# Shaping a minibinder for a FimD/PapC C-terminal domain

The target is a FimD/PapC C-terminal domain-containing protein from Enterobacter agglomerans.

Target sequence: MPTAGAIIPVKFKIRVGAKAIITLLQPDSTKVPFGSVVRISSDSGNEGIVDNDGKVYMSGLPPEGNLTVIGKTQSLKCPYHLIKNDEAHGLNFFTAKCK

Starting minibinder: SYEYYEKEYEFYKNGKMILRFVFESDDYISGVLYLYEDNKLKYAIFISDYKEVTIEYLFEILREKGFIN

Computed backbone of the complex, before any changes:
């Protein structure tokens, strides 16, 4: 049970598009660093944060487009194209190499 | 592409966020749980599970990660 100071606000957002766990590779094929912010390039309000394995959860993905990785020194552009997905419960898994 | 509702739960302790859970759920949970210590991200945990999202479910994860006892 929560104790003093804990507050749990609930927010709702309607999403249209795919859900995915995406492995992001830098141009040198190393993984994008932990804590990097990733944005759908056409939707500045749709962001995720990269885990310790170079992976990010994104929702509302168009069938193809670009992700933007907001780095400390520079941003990366990561093109992707979703191939027909039959993953369980609509969760896609793919890799995108950034430029 | 399908339309769905994405939810966000946030847990605060002493005015500092310790958990942010961004997810979609129907009969199955798909989402990500972000855990923070001292305003710094410590974990990003992907959730893909048949469990319903409840306060007790989130506390179980917090307890396993040592954020509460």
């Amino acid at each position: 049970m929560p104790t003093a100071g804990a507050i749990i606000p609930v927010k709702f957002k309607i999403r249209v598009g795919a859900k995915a766990i995406i492995t992001l590779l830098q141009p040198d094929s190393t993984k994008v660093p932990f804590g990097s912010v990733v944005r759908i390039s056409s939707d500045s309000g749709n962001e995720g944060i990269v885990d310790n394995d170079g992976k990010v959860y994104m929702s509302g993905l168009p069938p193809e487009g670009n992700l933007t990785v907001i780095g400390k020194t520079q941003s990366l552009k990561c093109p992707y194209h979703l191939i027909k997905n039959d993953e369980a419960h609509g969760l896609n898994f793919f890799t995108a190499k950034c430029k | 592409s399908y339309e769905y509702y994405e939810k966000e739960y946030e847990f605060y302790k002493n005015g500092k966020m310790i958990l942010r859970f961004v997810f979609e759920s129907d009969d199955y949970i798909s989402g990500v749980l972000y855990l923070y210590e001292d305003n710094k991200l410590k974990y990003a945990i992907f959730i893909s599970d048949y469990k319903e999202v409840t306060i007790e479910y989130l506390f179980e994860i917090l307890r396993e990660k040592g954020f509460i006892n």

Every structure and every effect on binding described here comes from a prediction model, not a laboratory test.

## The first strand and its neighbours

Problem: Does the Y4F/E10R/Y28H candidate hold on to the target more tightly?

Solution: Seemingly not; its predicted grip loosens sharply. In the binder's first strand, Tyr4 hydrogen-bonds to the backbone of target Gly17 and Gly60, while Glu10 only grazes target Ile7 and Ile8. Binder Tyr28, in a loop, rests against target His89. The candidate cannot be placed reliably on the target. Losing the Tyr4 hydroxyl may contribute, but the three substitutions cannot be separated here.

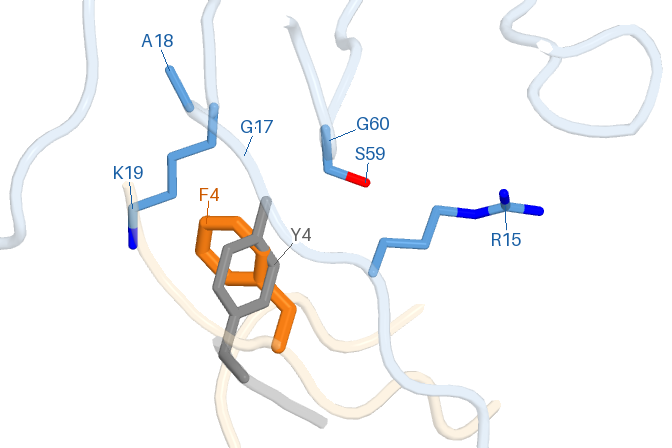
Y4F beside target Arg15, Gly17, Lys19 and Gly60, with the old side chain in gray, the new one in orange and target residues in blue. In every panel, a dashed line is a polar contact in that particular model; the description keeps to bonds found in a majority of the models.

Problem: E6F/E8R/E10Q: good idea or bad idea for binding?

Solution: Bad idea; predicted binding drops steeply. Three first-strand glutamates disappear, including Glu6, which forms a salt bridge with target Arg15, and Glu8, which lies against target Lys11. No dependable binding arrangement emerges. Removing negative charge and adding an arginine plausibly suits this basic stretch of the target poorly.

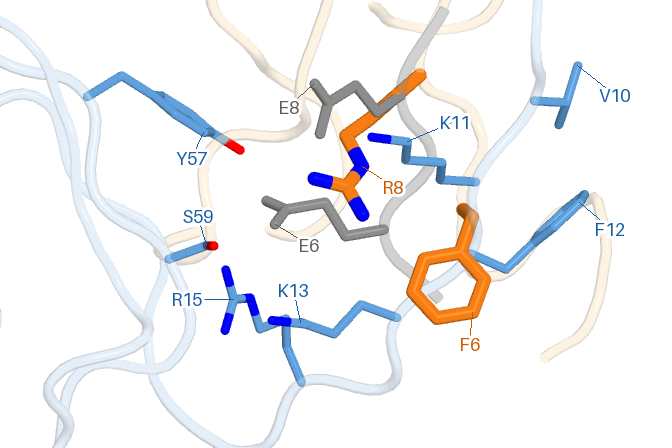
E6F and E8R, laid onto the earlier design's pose, near target Lys11, Lys13, Arg15 and Ser59.

Problem: Is E24A worth making in the binder?

Solution: Probably not; binding is predicted to fall. Glu24, in the second strand, makes a salt bridge with target Lys19, whereas alanine touches target Tyr57. The first strand gains some contacts, but binder Tyr4, Tyr28 and Ser30 lose theirs with target Ser59, His89 and Tyr57, respectively. The gains apparently do not repay these losses and the missing charge pair.

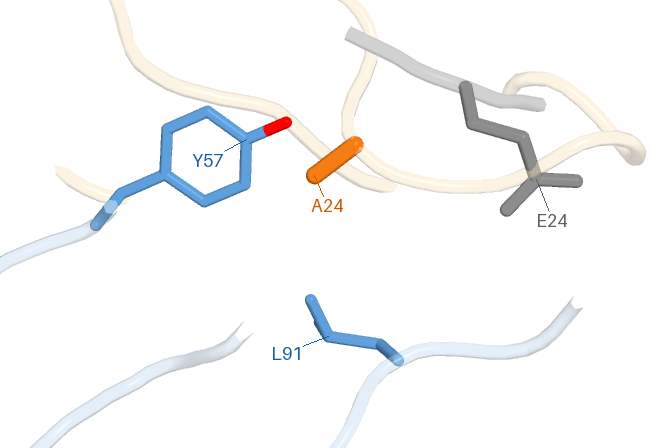
E24A, with the old binder laid onto the new pose, near target Tyr57 and Leu91.

Problem: Does K7W give the binder a firmer hold?

Solution: Seemingly not; the modelled hold is far weaker. First-strand Lys7 lies against target Phe12. An aromatic ring might seem a natural partner for phenylalanine, yet with tryptophan the model finds no convincing placement for the binder. The contacts do not explain why.

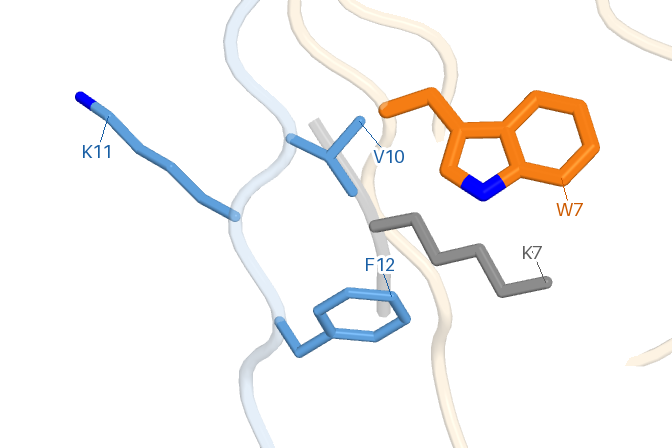
K7W, laid onto the earlier design's pose, beside target Val10, Lys11 and Phe12.

Problem: How about E6N/E8D/Y36L, good idea or bad?

Solution: Bad idea; computed binding falls a long way. Asn6 lacks the charge that pairs binder Glu6 with target Arg15, and Asp8 shortens a side chain that lies along target Lys11. Third-strand Tyr36 only brushes target Ile49 before the change. The lost salt bridge is a reasonable suspect, though the new complex is too uncertain to confirm it.

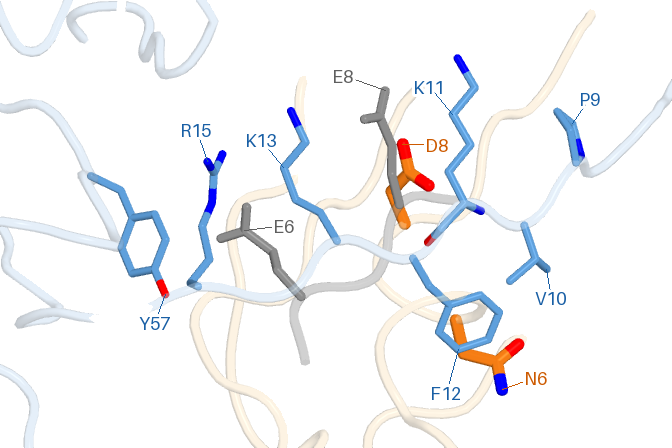
E6N and E8D, laid onto the earlier design's pose, near target Lys11, Lys13 and Arg15.

## Across the sheet to the third and fourth strands

Problem: Would E8A/E24Q/L41F be worth it?

Solution: Probably not; a large loss of binding is predicted. The candidate trims binder Glu8 beside target Lys11, neutralizes the partner of target Lys19, and enlarges fourth-strand Leu41 where it meets target Phe34. It has no trustworthy bound structure, so lost charge, crowding or both could be responsible.

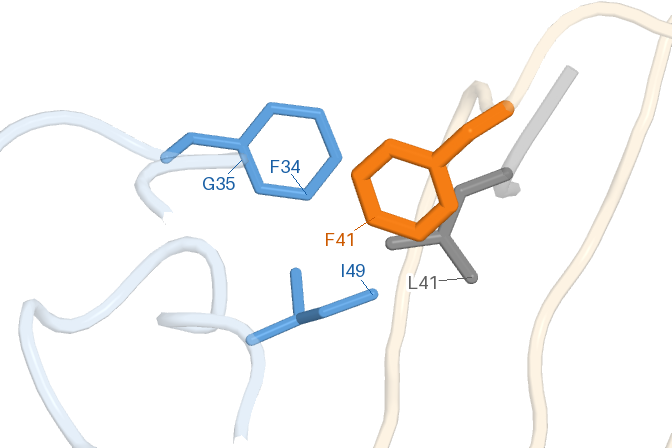
L41F beside target Phe34, Gly35 and Ile49.

Problem: Does the F11Y/S30D/S48I candidate grip the target more tightly?

Solution: Seemingly yes; predicted binding improves, and this becomes the best design so far. In the first strand, Phe11 only skims target Ile7, while Tyr11 settles against target Gly5, Ala6 and Ile7. In the third, Ser30's backbone hydrogen bond to target Tyr57 gives way to Asp30's salt bridge with target Lys19 and hydrogen bond to target His89.

In the fourth strand, Ser48 hardly reaches target Leu91, but Ile48 nestles among target Ile21, Leu91 and Phe93, a natural home for a hydrophobic side chain. All three changes make chemical sense, and none can claim the gain alone.

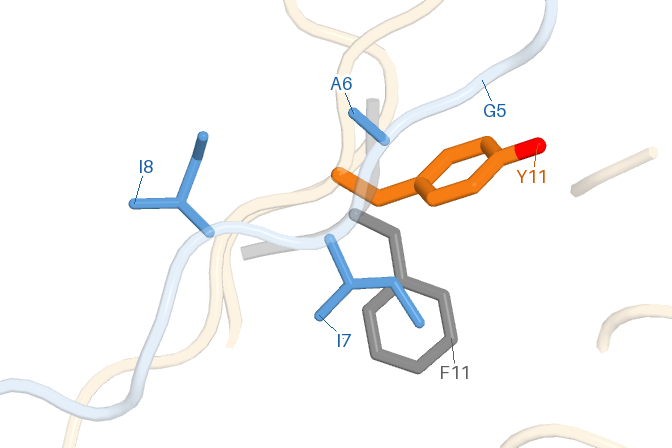
F11Y beside target Gly5, Ala6, Ile7 and Ile8.

Problem: L41Q: good or bad for binding?

Solution: Bad; predicted affinity plunges. Binder Leu41 sits against target Phe34 and Ile49, both hydrophobic. With glutamine there, the binder no longer docks convincingly. A polar amide is probably a poor replacement for leucine on this greasy patch.

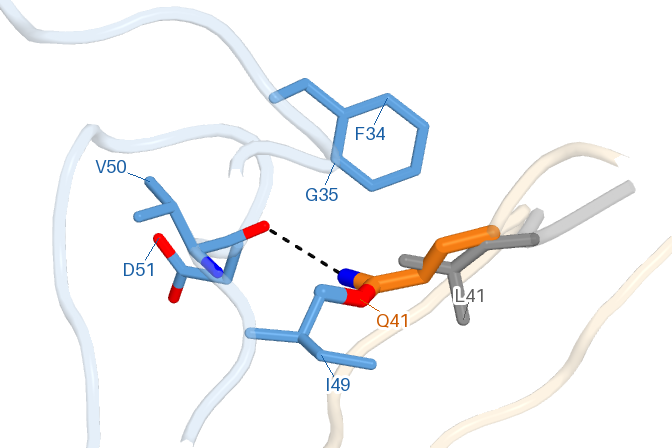
L41Q near target Phe34, Ile49 and Asp51.

Problem: Consider A44V for the binder. Is it worth it?

Solution: Probably, yes. A gain in binding is predicted, and Val44 joins the best design so far. Fourth-strand Ala44 touches target Asp51; valine keeps that contact and also reaches target Phe34. Its branched side chain likely covers more of the ring, and valine is generally comfortable in a strand.

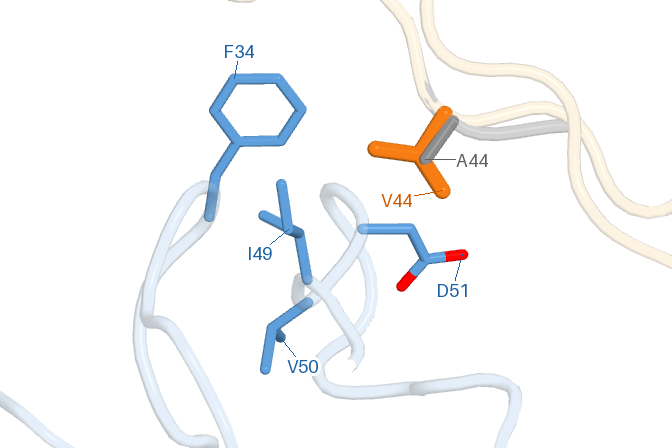
A44V near target Phe34, Ile49, Val50 and Asp51.

Problem: Does the D30L candidate hold on more tightly?

Solution: Seemingly not; its computed grip loosens greatly. Binder Asp30 forms a salt bridge with target Lys19, and leucine trades this for nonpolar contact with target Tyr57 and Leu91. The result suggests that the charge pair is worth more here than extra hydrophobic surface.

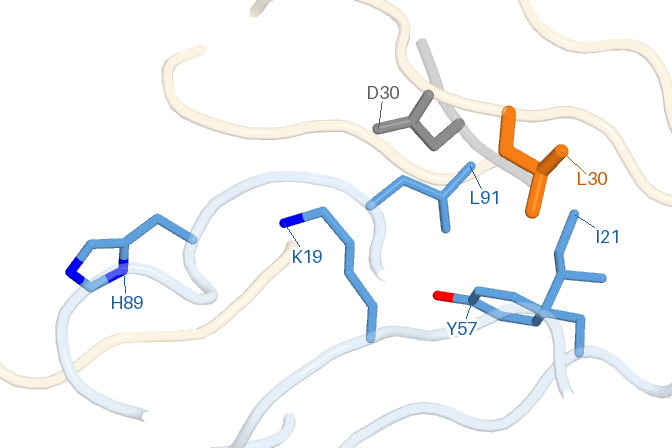
D30L among target Lys19, Tyr57, His89 and Leu91.

Problem: Is G31F a good idea or a bad one?

Solution: A bad one; binding is expected to drop heavily. Third-strand Gly31 makes only glancing contact with target Tyr57, and phenylalanine finds no lasting partner on the target. Binder Asp30 gains contacts with that tyrosine, while binder Tyr4 stops leaning on target Gly17. These small shifts do not readily explain so large a loss; the ring may disturb the binder's own fold.

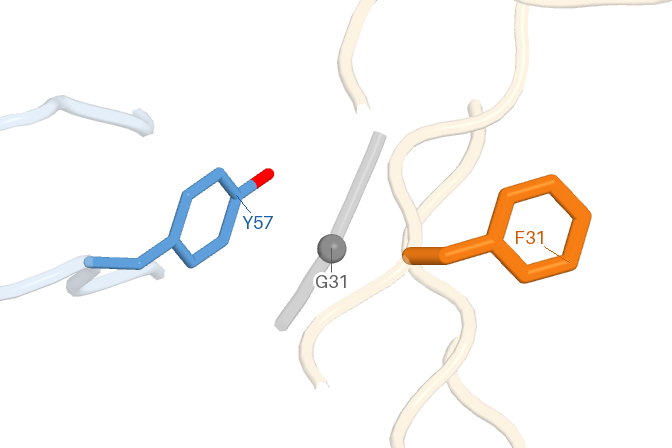
G31F beside target Tyr57.

## Along the paired strand

Problem: Is E10R worth trying by itself?

Solution: Probably, yes. Binding is predicted to rise, and Arg10 is carried forward in the best design so far. Both Glu10 and Arg10 in the binder pair backbone to backbone with target Ile8. Arginine also brings a positive charge close to target Lys11, normally a drawback, so the contacts do not account for the gain. The same substitution appears in the first candidate, a reminder that a group's outcome need not apply to each member.

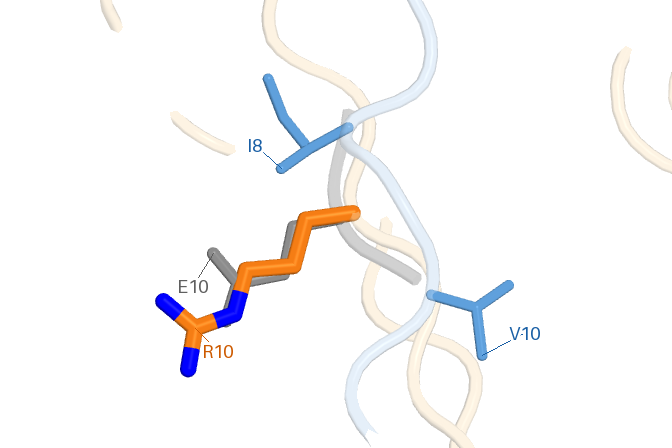
E10R beside target Ile8 and Val10.

Problem: Does E3D/K7W/Y11H tighten the binder's hold?

Solution: Seemingly not; the predicted grip stays similar, and the candidate is not kept. Binder Glu3 rests on target Ile14 and Val16, which the shorter Asp3 scarcely reaches. His11 only grazes target Ile7, giving up Tyr11's broader contact. Trp7 meets target Phe12 just as Lys7 does. K7W is tolerated here despite its earlier cost, so its effect seems to depend on the surrounding sequence.

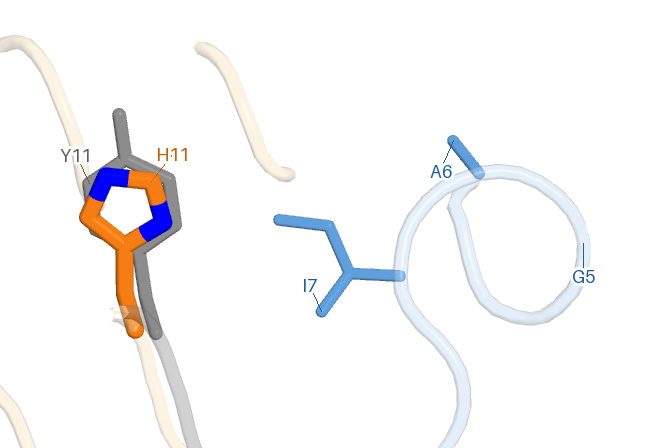
Y11H beside target Gly5, Ala6 and Ile7.

Problem: And Y5W, good idea or bad idea?

Solution: Bad idea; modelled binding drops. First-strand Tyr5 lies across target Phe12 and Ile14. Tryptophan keeps both and adds target Lys13, and binder Arg10 is no longer close to target Lys11. These changes look favorable and leave the loss unexplained: touching more residues does not guarantee a better fit.

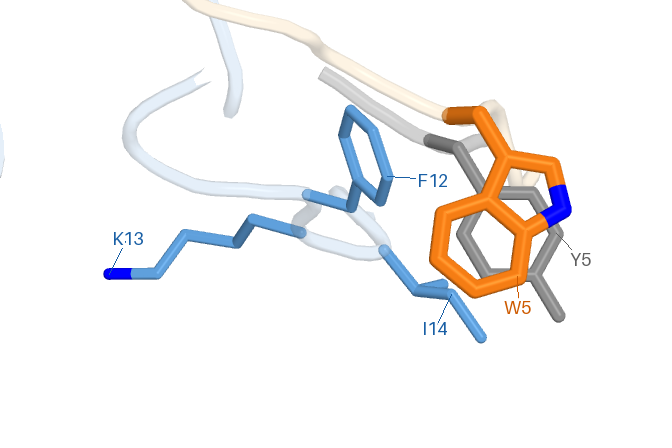
Y5W beside target Phe12, Lys13 and Ile14.

## Around target Lys19 and Tyr57

Problem: Is R20K/E24H/Y36R worth adopting?

Solution: Probably not; weaker binding is predicted. Binder Arg20 and Tyr36 sit at the fringe of target Ile49; Lys20 has no consistent contact, and Arg36 stays marginal. His24 still touches target Lys19 and hydrogen-bonds to target Tyr57 and Ser59, but Glu24's salt bridge is gone. As with E24A, new contacts may not replace that charge pair, although the other substitutions could share the cost.

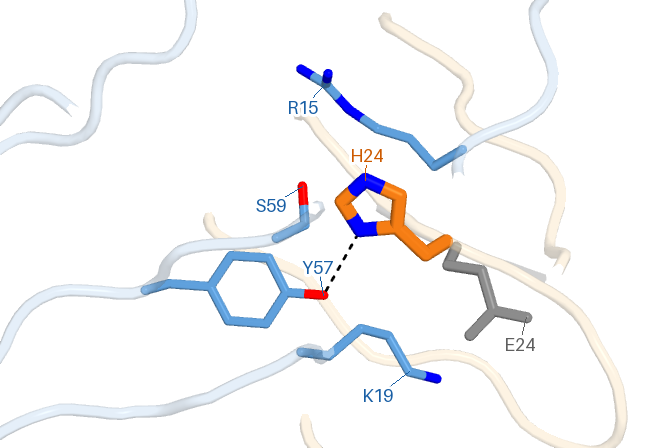
E24H among target Arg15, Lys19, Tyr57 and Ser59.

Problem: With Arg10 now in the binder, does D30L give a tighter grip?

Solution: Seemingly not; the predicted grip is again much looser. Leu30 touches target Lys19, Tyr57 and Leu91 but cannot make Asp30's salt bridge to that lysine or its hydrogen bond to target His89. Binder Tyr12 gains a backbone hydrogen bond with target Ala6, while other contacts vanish, including that of binder Ile48 with target Phe93. The repeat strengthens the case for aspartate here.

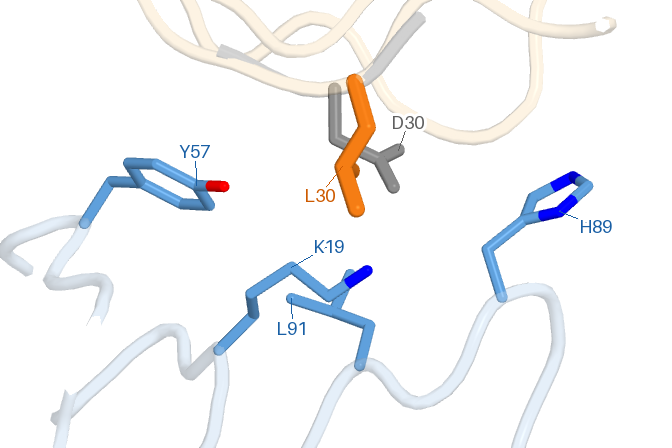
D30L near target Lys19, Tyr57, His89 and Leu91.

Problem: R10L/V32R/Y43E: good or bad for binding?

Solution: Bad; computed affinity declines. Binder Leu10 keeps the backbone pairing with target Ile8 and adds contact with target Val10. Third-strand Arg32 stays against target Tyr57, like Val32, and hydrogen-bonds to the backbone of target Glu47. Binder position 43 remains at the edge of target Phe34.

Elsewhere, binder Glu24 exchanges its salt bridge with target Lys19 for contacts with target Tyr57 and Ser59. Binder Glu6 loses its hydrogen bond to that serine, and binder Val44 leaves target Phe34. These knock-on losses may outweigh the gains, but no single substitution can be blamed.

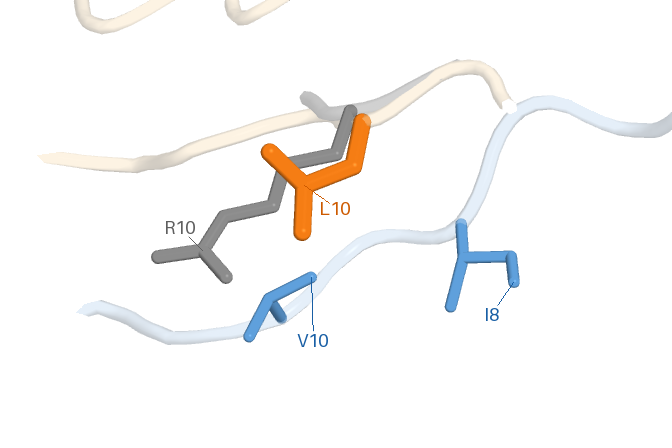
R10L beside target Ile8 and Val10.

## The patches at target Phe12 and Phe34

Problem: Would Y2F/Y5E/L41K be worthwhile?

Solution: Probably not; binding is predicted to fall dramatically. Tyr2, in a binder loop, has only faint contact with target Arg15 through Gly17. Binder Tyr5, however, covers target Phe12 and Ile14, and binder Leu41 meets target Phe34. The candidate yields no credible complex, plausibly because it presents charges to both hydrophobic patches.

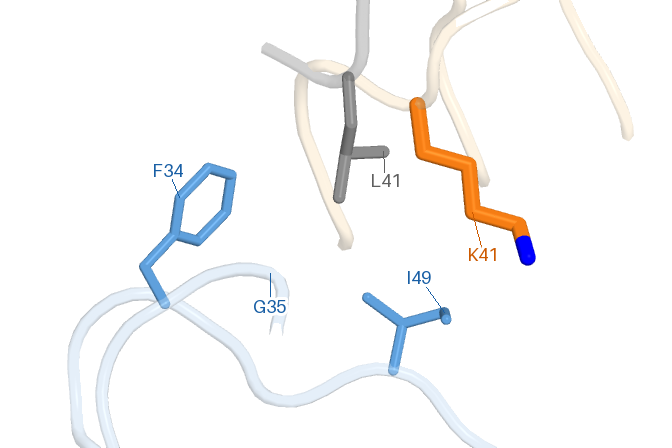
L41K beside target Phe34, Gly35 and Ile49.

## What this target wants from a binder

The best design overall carries E10R/F11Y/S30D/A44V/S48I. Its interface is modelled with confidence, and it is predicted to bind far better than the starting design.

Final sequence: SYEYYEKEYRYYKNGKMILRFVFESDDYIDGVLYLYEDNKLKYVIFIIDYKEVTIEYLFEILREKGFIN

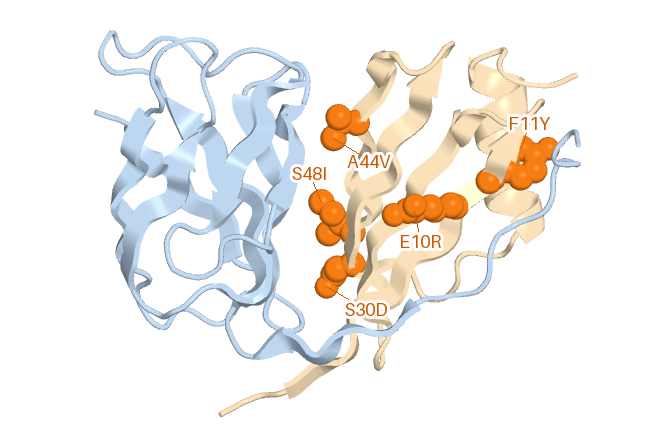
The whole final complex, with the target in pale blue, the binder in pale orange and side chains that differ from the start as orange spheres.

The predictions favor a binder whose first strand pairs with the target's backbone, joining binder positions 4, 6, 8 and 10 to target Arg15, Lys13, Lys11 and Ile8. Along that strand, tyrosine is preferred to tryptophan at position 5, and arginine to glutamate at position 10, for reasons the contacts leave open. Binder Tyr4, with its hydrogen bonds, and the acidic Glu6 and Glu8 look worth keeping, though they are only ever changed in groups.

Near target Lys19, the predictions favor acidic side chains at binder positions 24 and 30. Hydrophobic side chains suit much of the remaining sheet: Leu41 and Val44 against target Phe34, Val32 and Phe46 against target Tyr57, and Ile48 among target Ile21, Leu91 and Phe93. Binder Tyr11 extends the interface along target Gly5 to Ile7, although neither its contribution nor that of Ile48 is isolated.

The changes to avoid, according to the predictions, are removing either acid beside target Lys19, putting a polar side chain at binder position 41, and replacing binder Gly31 with a bulky ring. Added bulk looks most promising where it reaches a nearby hydrophobic surface and leaves the existing salt bridges intact.